Researcher: A methionine on one strand of my target, a bacterial CBS domain-containing protein, lies against a strand of the minibinder.

The target sequence is MTIQSIAIKDYMSASLVMFTPEMEIMKAIQVLVKNCISAAPVINERGDLVGLLSEKECMKVAINAGYHEQHGGQVLDYMTAEVITVEADNTIIDMAKLFLKIGPRHYPVMEDNRLVGQMSRRDVLRALVDINKR

The starting binder is MIFRRIGDDEARVTIPLEDGSFELISVRSGYVYIDDDGRVDVEYDDPRTRRRVRKRARDRATLEIIR

Here is the predicted structure of the unmutated complex.
Amino acid sequence: MTIQSIAIKDYMSASLVMFTPEMEIMKAIQVLVKNCISAAPVINERGDLVGLLSEKECMKVAINAGYHEQHGGQVLDYMTAEVITVEADNTIIDMAKLFLKIGPRHYPVMEDNRLVGQMSRRDVLRALVDINKR
Amino acid sequence: MIFRRIGDDEARVTIPLEDGSFELISVRSGYVYIDDDGRVDVEYDDPRTRRRVRKRARDRATLEIIR
């Protein structure tokens, strides 16, 4: 078995926190901080992936609070709608190539147009460790 | 009391959390139990942790069976 044959669905997280577009932004930030996660997908009431809220997007909230004394808003107001996703059958090597680029720390994993998990750099490294233990 | 064994099917369980967020769990191997109060008890294999995980929702959850 080589890293080229290992699918990301075998190493991804099958459990993830998600937000709705209507959720209050400060509550979403509290969730990210409390759970020590850097990003979460945003899912509408139909179950569609409509965005991503990350620590990066949340920096805009901090700036707004500092300069404009605005502390409110919804996840929709700050999330990015340009979500790069990967497929559950993509390989660990595909993910390694993607993570070498400047970009998100986590990627939502899709299967048949449905969110099924998420993938991080550590998940790729765990796959490397497993191969070396053989 | 409703018992769902997913067998060869995949399930997505969406659990509302007290803070207004949700937890999504993709169940590829395991069980989903829903009681009369709408509480969900899910048991699944987590690829990241490589552990059999059991999780109980405090509030109503949503279940979708994927065929």
């Amino acid at each position: 078995m080589t890293i080229q044959s290992i699918a990301i669905k075998d190493y991804m997280s099958a459990s993830l926190v998600m937000f709705t577009p209507e959720m209050e932004i400060m509550k979403a930030i509290q969730v990210l901080v409390k759970n020590c996660i850097s990003a979460a997908p945003v899912i509408n009431e139909r179950g569609d992936l409509v965005g991503l809220l990350s620590e990066k997007e949340c920096m805009k909230v901090a700036i707004n609070a500092g300069y404009h004394e605005q502390h409110g808003g919804q996840v929709l107001d700050y999330m990015t709608a340009e979500v790069i996703t990967v497929e559950a059958d993509n390989t660990i090597i595909d993910m390694a190539k993607l993570f070498l680029k400047i970009g998100p720390r986590h990627y939502p994993v899709m299967e048949d147009n449905r969110l099924v998990g998420q993938m991080s750099r550590r998940d790729v490294l765990r796959a490397l460790v497993d191969i070396n233990k053989r | 009391m409703i018992f769902r064994r997913i067998g060869d099917d995949e399930a997505r369980v969406t659990i509302p959390l007290e803070d207004g967020s949700f937890e999504l769990i993709s169940v590829r191997s395991g069980y989903v139990y829903i009681d009369d109060d709408g509480r969900v008890d899910v048991e699944y294999d987590d690829p990241r942790t490589r552990r059999r995980v059991r999780k109980r929702a405090r509030d109503r959850a949503t279940l979708e069976i994927i065929r």

Modeller: Every structure and every effect on binding discussed here is computed, not measured. That methionine is the target's Met18, and binder strand 3 pairs with its backbone and those of Leu16 and Ala14. Each design changes the parent sequence, meaning the best binder so far.

Researcher: I need something at least as good as the start. Does p.Glu23Gln with p.Arg48Ala clear that bar?

Modeller: Yes, it is predicted to surpass it. Gln23, on strand 3, keeps the hydrogen bond to the target's Ser15. Loop residue Ala48 keeps its backbone bonds to the target's Met12 and Arg126, giving up a salt bridge with Asp123 but also the like-charge encounter with Arg126. That relief may help, though neither change is isolated. Both enter the parent sequence.

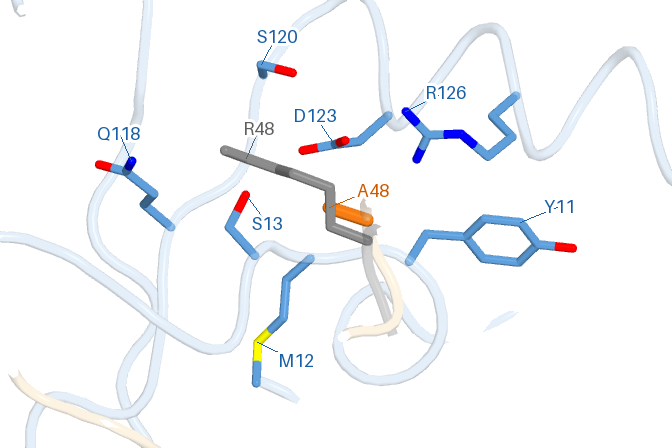
The p.Arg48Ala change near the target's Met12, Asp123 and Arg126, with the old side chain gray, the new one orange and target residues blue. Each close-up shows one of several predicted models, with close polar atoms joined by dashes; the text counts only contacts that most of the models share.

Researcher: What would you expect p.Ile25Val to do to binding?

Modeller: Probably weaken it. Either side chain at this strand 3 position only grazes the target's Ala14 and Ser15, so the contacts don't explain the loss. Ile25 stays.

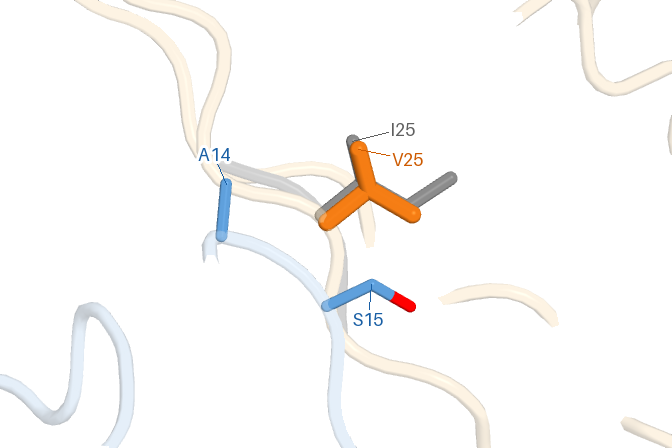
The p.Ile25Val change beside the target's Ala14 and Ser15.

Researcher: Is p.Phe22Asp predicted to bind more strongly?

Modeller: No, it appears to bind far more weakly, with no reliable placement on the target. Phe22, on strand 3, bonds to the backbone of the target's Met18 and rests against Met18 and Thr20. A small, charged aspartate presumably cannot replace that broad nonpolar surface.

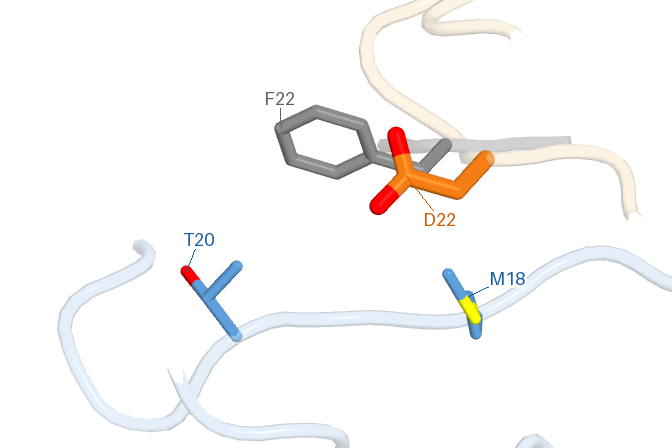
The p.Phe22Asp variant laid onto the earlier design's pose, by the target's Met18 and Thr20.

Researcher: Is binding preserved with p.Arg12Asp and p.Phe22Arg?

Modeller: No, predicted binding is greatly reduced, and the pose is uncertain. Arg12, on strand 2, lay against the target's Arg114 despite their shared charge. Aspartate might seem a better partner, but this design again puts a charge in place of the Phe22 ring, which could account for the loss by itself.

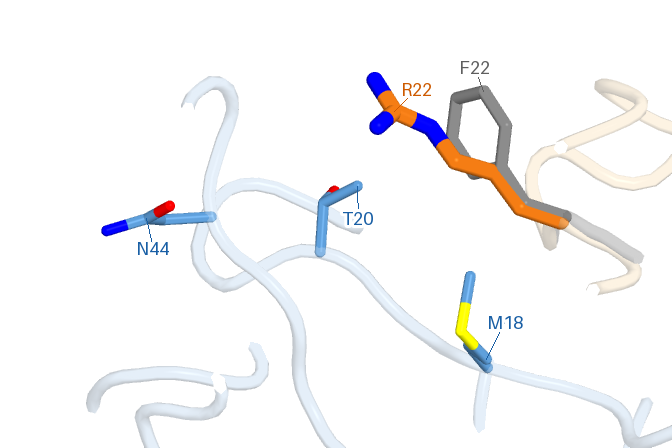
The p.Phe22Arg change near the target's Met18, Thr20 and Asn44.

Researcher: What happens if we go with p.Leu24Ala and p.Glu64Ile?

Modeller: Predicted binding gets much weaker, with no dependable pose. Leu24, on strand 3, nestled among the target's Leu16, Met18 and Leu115, while Glu64, on strand 7, formed a salt bridge with Arg114. Alanine offers less to pack and isoleucine has no charge, so either could be responsible.

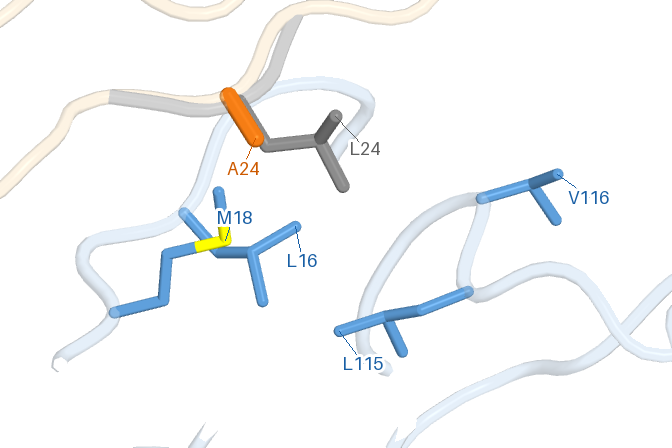
The p.Leu24Ala change among the target's Leu16, Met18, Leu115 and Val116.

Researcher: Does p.Glu10Val at least match the parent sequence?

Modeller: Yes, and it is predicted to surpass it by a wide margin. Glu10, on strand 2, sat close to the target's Glu111. Valine only brushes Glu111 and Val116, so the gain probably comes from removing repulsion. Binder Arg12 also gains a hydrogen bond to the backbone of the target's Gly47, and binder Ile66 settles against Asp112 and Arg114. Val10 is carried forward.

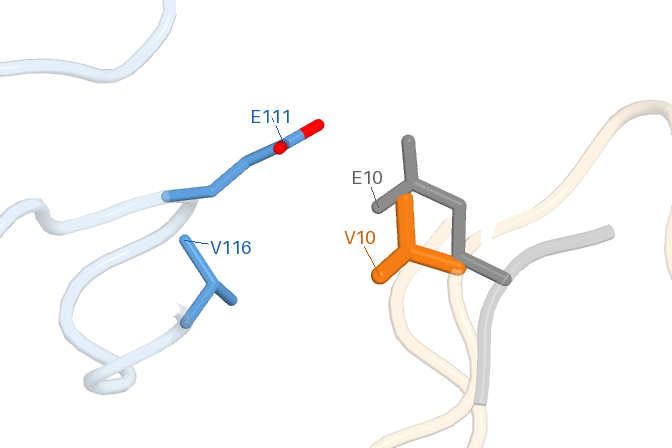
The p.Glu10Val change next to the target's Glu111 and Val116.

Researcher: How would you expect p.Arg12Tyr to affect binding?

Modeller: It would probably weaken it. Tyrosine lies against the target's Arg114, Leu115 and Val116 without any charge conflict, but loses arginine's hydrogen bonds to the backbone of Gly47 and Leu115. Those bonds seem to outweigh the repulsion, so Arg12 stays.

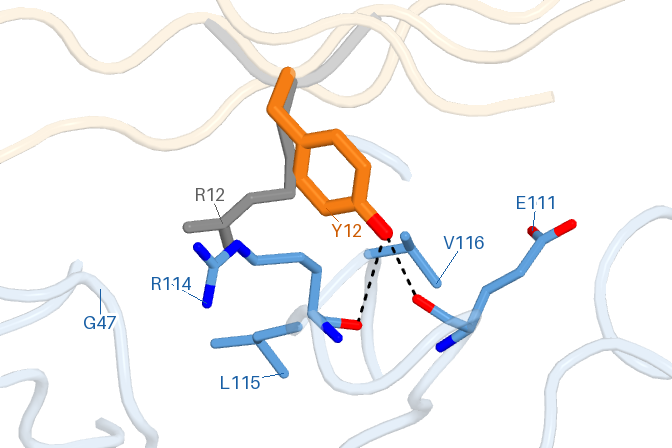
The p.Arg12Tyr change by the target's Gly47, Arg114, Leu115 and Val116.

Researcher: Is p.Ser26Glu with p.Pro47Leu predicted to bind more strongly?

Modeller: No, it appears far weaker, and no trustworthy pose emerges. Ser26, on strand 3, bonded to the backbones of the target's Ala14 and Val116, and loop residue Pro47 rested on Asp10 and Tyr11. Glutamate may be too long for serine's place, or leucine may loosen the loop; this design cannot separate the two.

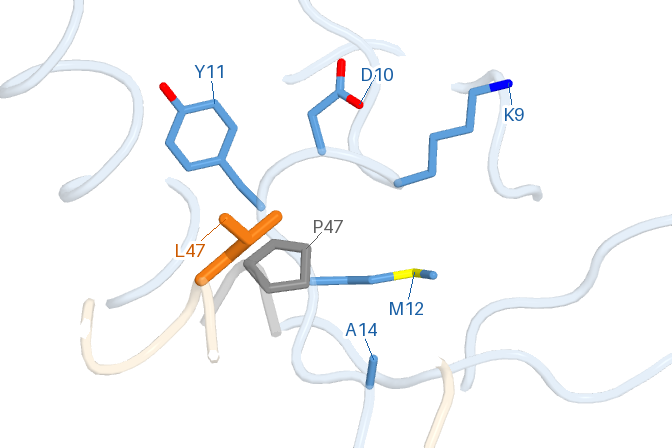
The p.Pro47Leu change near the target's Asp10 and Tyr11.

Researcher: Does binding hold up with p.Arg12Gln and p.Ala48Arg?

Modeller: No, it is predicted to be reduced. Gln12 still bonds to the backbone of the target's Leu115, but loses the Gly47 bond and the packing on Arg114. Arg48 recovers the salt bridge with the target's Asp123 along with the repulsion from Arg126. Both changes are plausible causes, given the earlier designs.

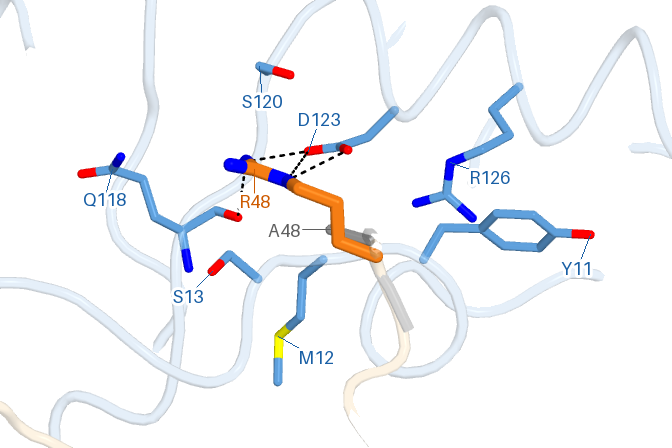
The p.Ala48Arg change near the target's Met12, Asp123 and Arg126.

Researcher: What if we go with p.Leu24Tyr and p.Glu64Tyr?

Modeller: Binding gets much weaker in the prediction. Tyr24 keeps most of leucine's contacts, reaches the target's Ile43 and bonds to the Leu115 backbone, but binder Arg12 loses its own bond there. Tyr64 trades the Arg114 salt bridge for contact with the target's Arg46 and Gly47. The new contacts apparently fail to repay those losses.

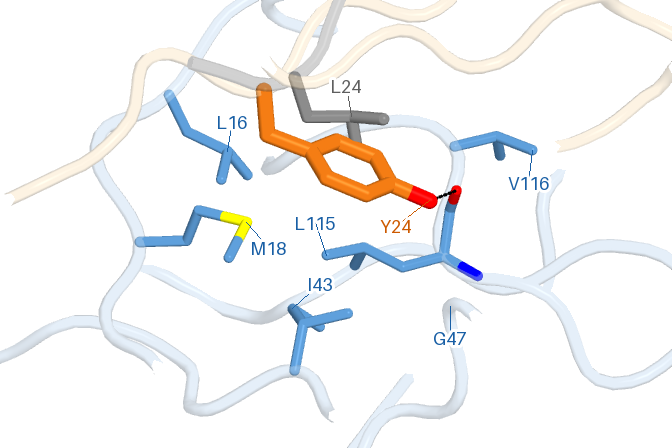
The p.Leu24Tyr change among the target's Leu16, Met18, Ile43 and Leu115.

Researcher: Does p.Gly7Arg with p.Asp9Glu clear the bar set by the parent sequence?

Modeller: Yes, it is predicted to exceed it. Both are loop positions with no lasting target contact before or after, so the contacts offer no explanation. Both changes join the parent sequence.

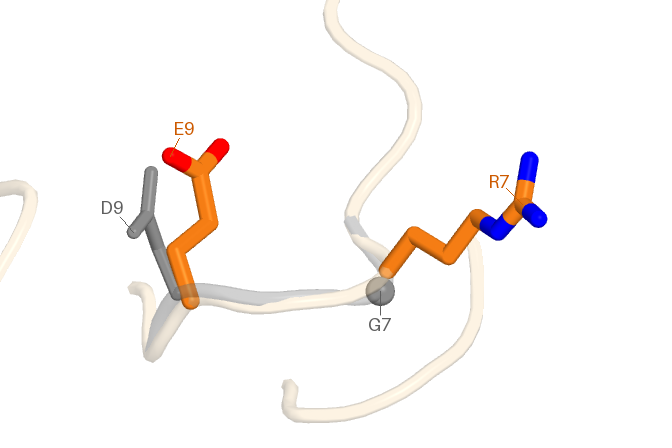
The p.Gly7Arg and p.Asp9Glu changes, with no target residue near enough to draw.

Researcher: What do you expect from p.Pro47Arg with p.Arg50Lys?

Modeller: Probably weaker binding. Arg47 gains a salt bridge with the target's Asp10 but loses proline's contact with Tyr11. Lys50, on strand 6, keeps the salt bridge to the target's Asp130 and escapes the like charges of Arg126 and Lys133, yet no longer lies against Arg126. Binder Tyr44 also leaves the target's Ala14 and Ser15. Lost packing may outweigh the better charge matching.

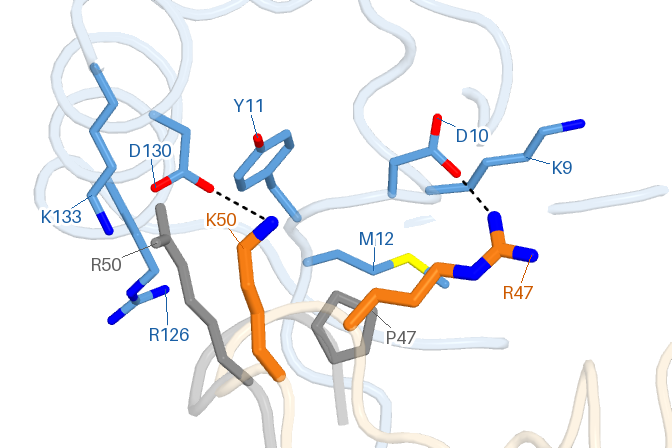
The p.Pro47Arg and p.Arg50Lys changes near the target's Asp10, Tyr11, Arg126 and Asp130.

Researcher: Is p.Arg28Ile with p.Glu64Met predicted to bind more tightly?

Modeller: No, it appears to bind much more weakly. Loop residue Arg28 lay along the target's Lys9 and formed a salt bridge with Glu111, whereas isoleucine merely skims Lys9 and Met12. Met64 touches the target's Arg114 but cannot pair with its charge. Losing these salt bridges is a likely cause, though their shares are unknown.

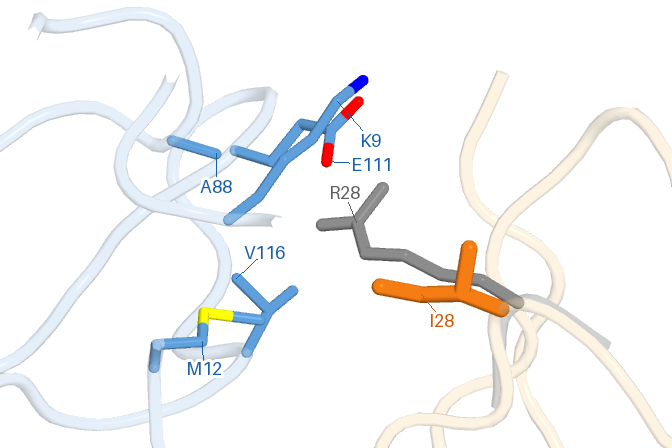
The p.Arg28Ile change near the target's Lys9, Met12 and Glu111.

Researcher: Is binding preserved with p.Leu24Val and p.Arg28Ala?

Modeller: No, it is predicted to drop sharply. Val24 keeps the backbone pairing and touches the target's Met18, but no longer packs against Leu16 or Leu115. Ala28 makes no stable contact, forfeiting the salt bridge to the target's Glu111. Both side chains seem too short for their sites.

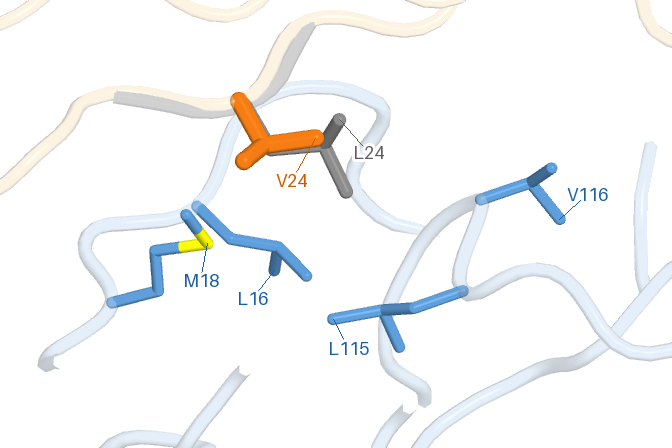
The p.Leu24Val change among the target's Leu16, Met18, Leu115 and Val116.

Researcher: What happens to binding with p.Asp59Ser and p.Ile66Val?

Modeller: It is predicted to improve. Loop position 59 has no steady hold on the target either way. Val66, on strand 7, keeps isoleucine's contacts with the target's Asp112 and Arg114 and adds Glu111. It may fit more snugly, but the credit cannot be assigned. Both changes are kept.

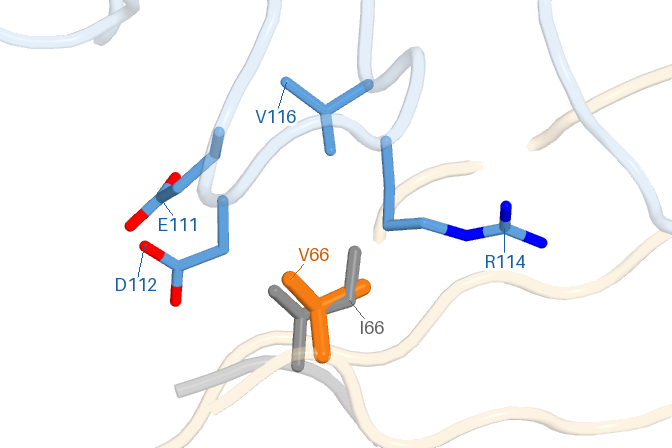
The p.Ile66Val change beside the target's Glu111, Asp112 and Arg114.

Researcher: Is p.Leu24Ala with p.Pro47Phe at least as good as the parent sequence?

Modeller: No, it is predicted to fall far short. Ala24 retains its backbone bond but packs only against the target's Met18, losing Leu16 and Leu115. Phe47 covers the target's Asp10 and Tyr11 as proline did, yet neighboring binder Ala48 loses its backbone bond to Met12. An underfilled hydrophobic patch and a shifted loop may both contribute.

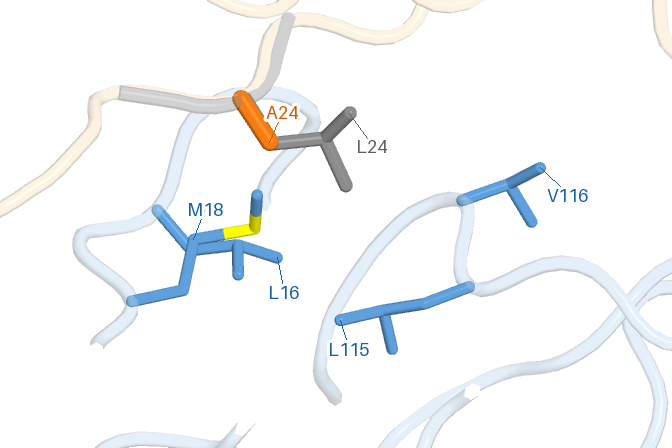
The p.Leu24Ala change by the target's Leu16, Met18, Leu115 and Val116.

Researcher: Which design is best overall?

Modeller: The one carrying p.Gly7Arg, p.Asp9Glu, p.Glu10Val, p.Glu23Gln, p.Arg48Ala, p.Asp59Ser and p.Ile66Val. It is predicted to bind far better than the start, with a confidently modelled interface.

Its sequence is MIFRRIRDEVARVTIPLEDGSFQLISVRSGYVYIDDDGRVDVEYDDPATRRRVRKRARSRATLEIVR

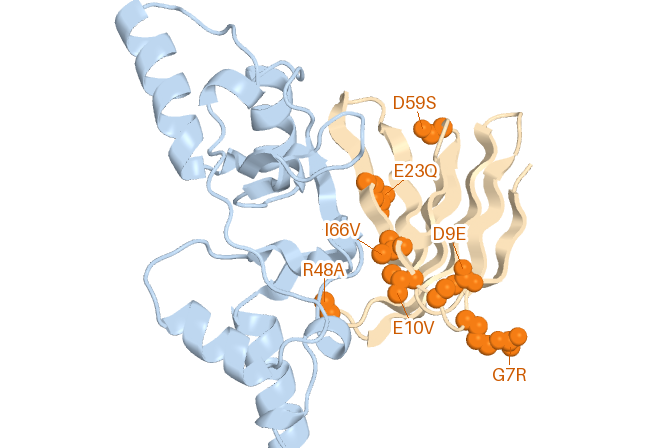
The whole final complex, with the target pale blue, the binder pale orange and side chains that differ from the start as orange spheres.

Researcher: So what does this target want from a binder?

Modeller: The predictions favor a strand that pairs with the target's Ala14, Leu16 and Met18, with binder Phe22 covering Met18 and Thr20, Leu24 filling the patch by Leu115, and a small Ser26 bonding to Val116. Around that strand, they favor binder Arg12 reaching the target's backbone, Arg28 pairing with Glu111, Glu64 with Arg114 and Arg50 with Asp130, plus a compact Pro47 and Ala48 loop. Support for Leu24, Ser26, Arg28, Pro47, Ala48, Arg50 and Glu64 comes only from paired changes.

The clearest predicted gain comes from a neutral valine at binder position 10, beside the target's Glu111. The predictions argue against an acid there, a charge at 22, shrinking Ile25, a smaller or bulkier residue at 24, and trading the flanking salt bridges or Arg12's hydrogen bonds for nonpolar contact.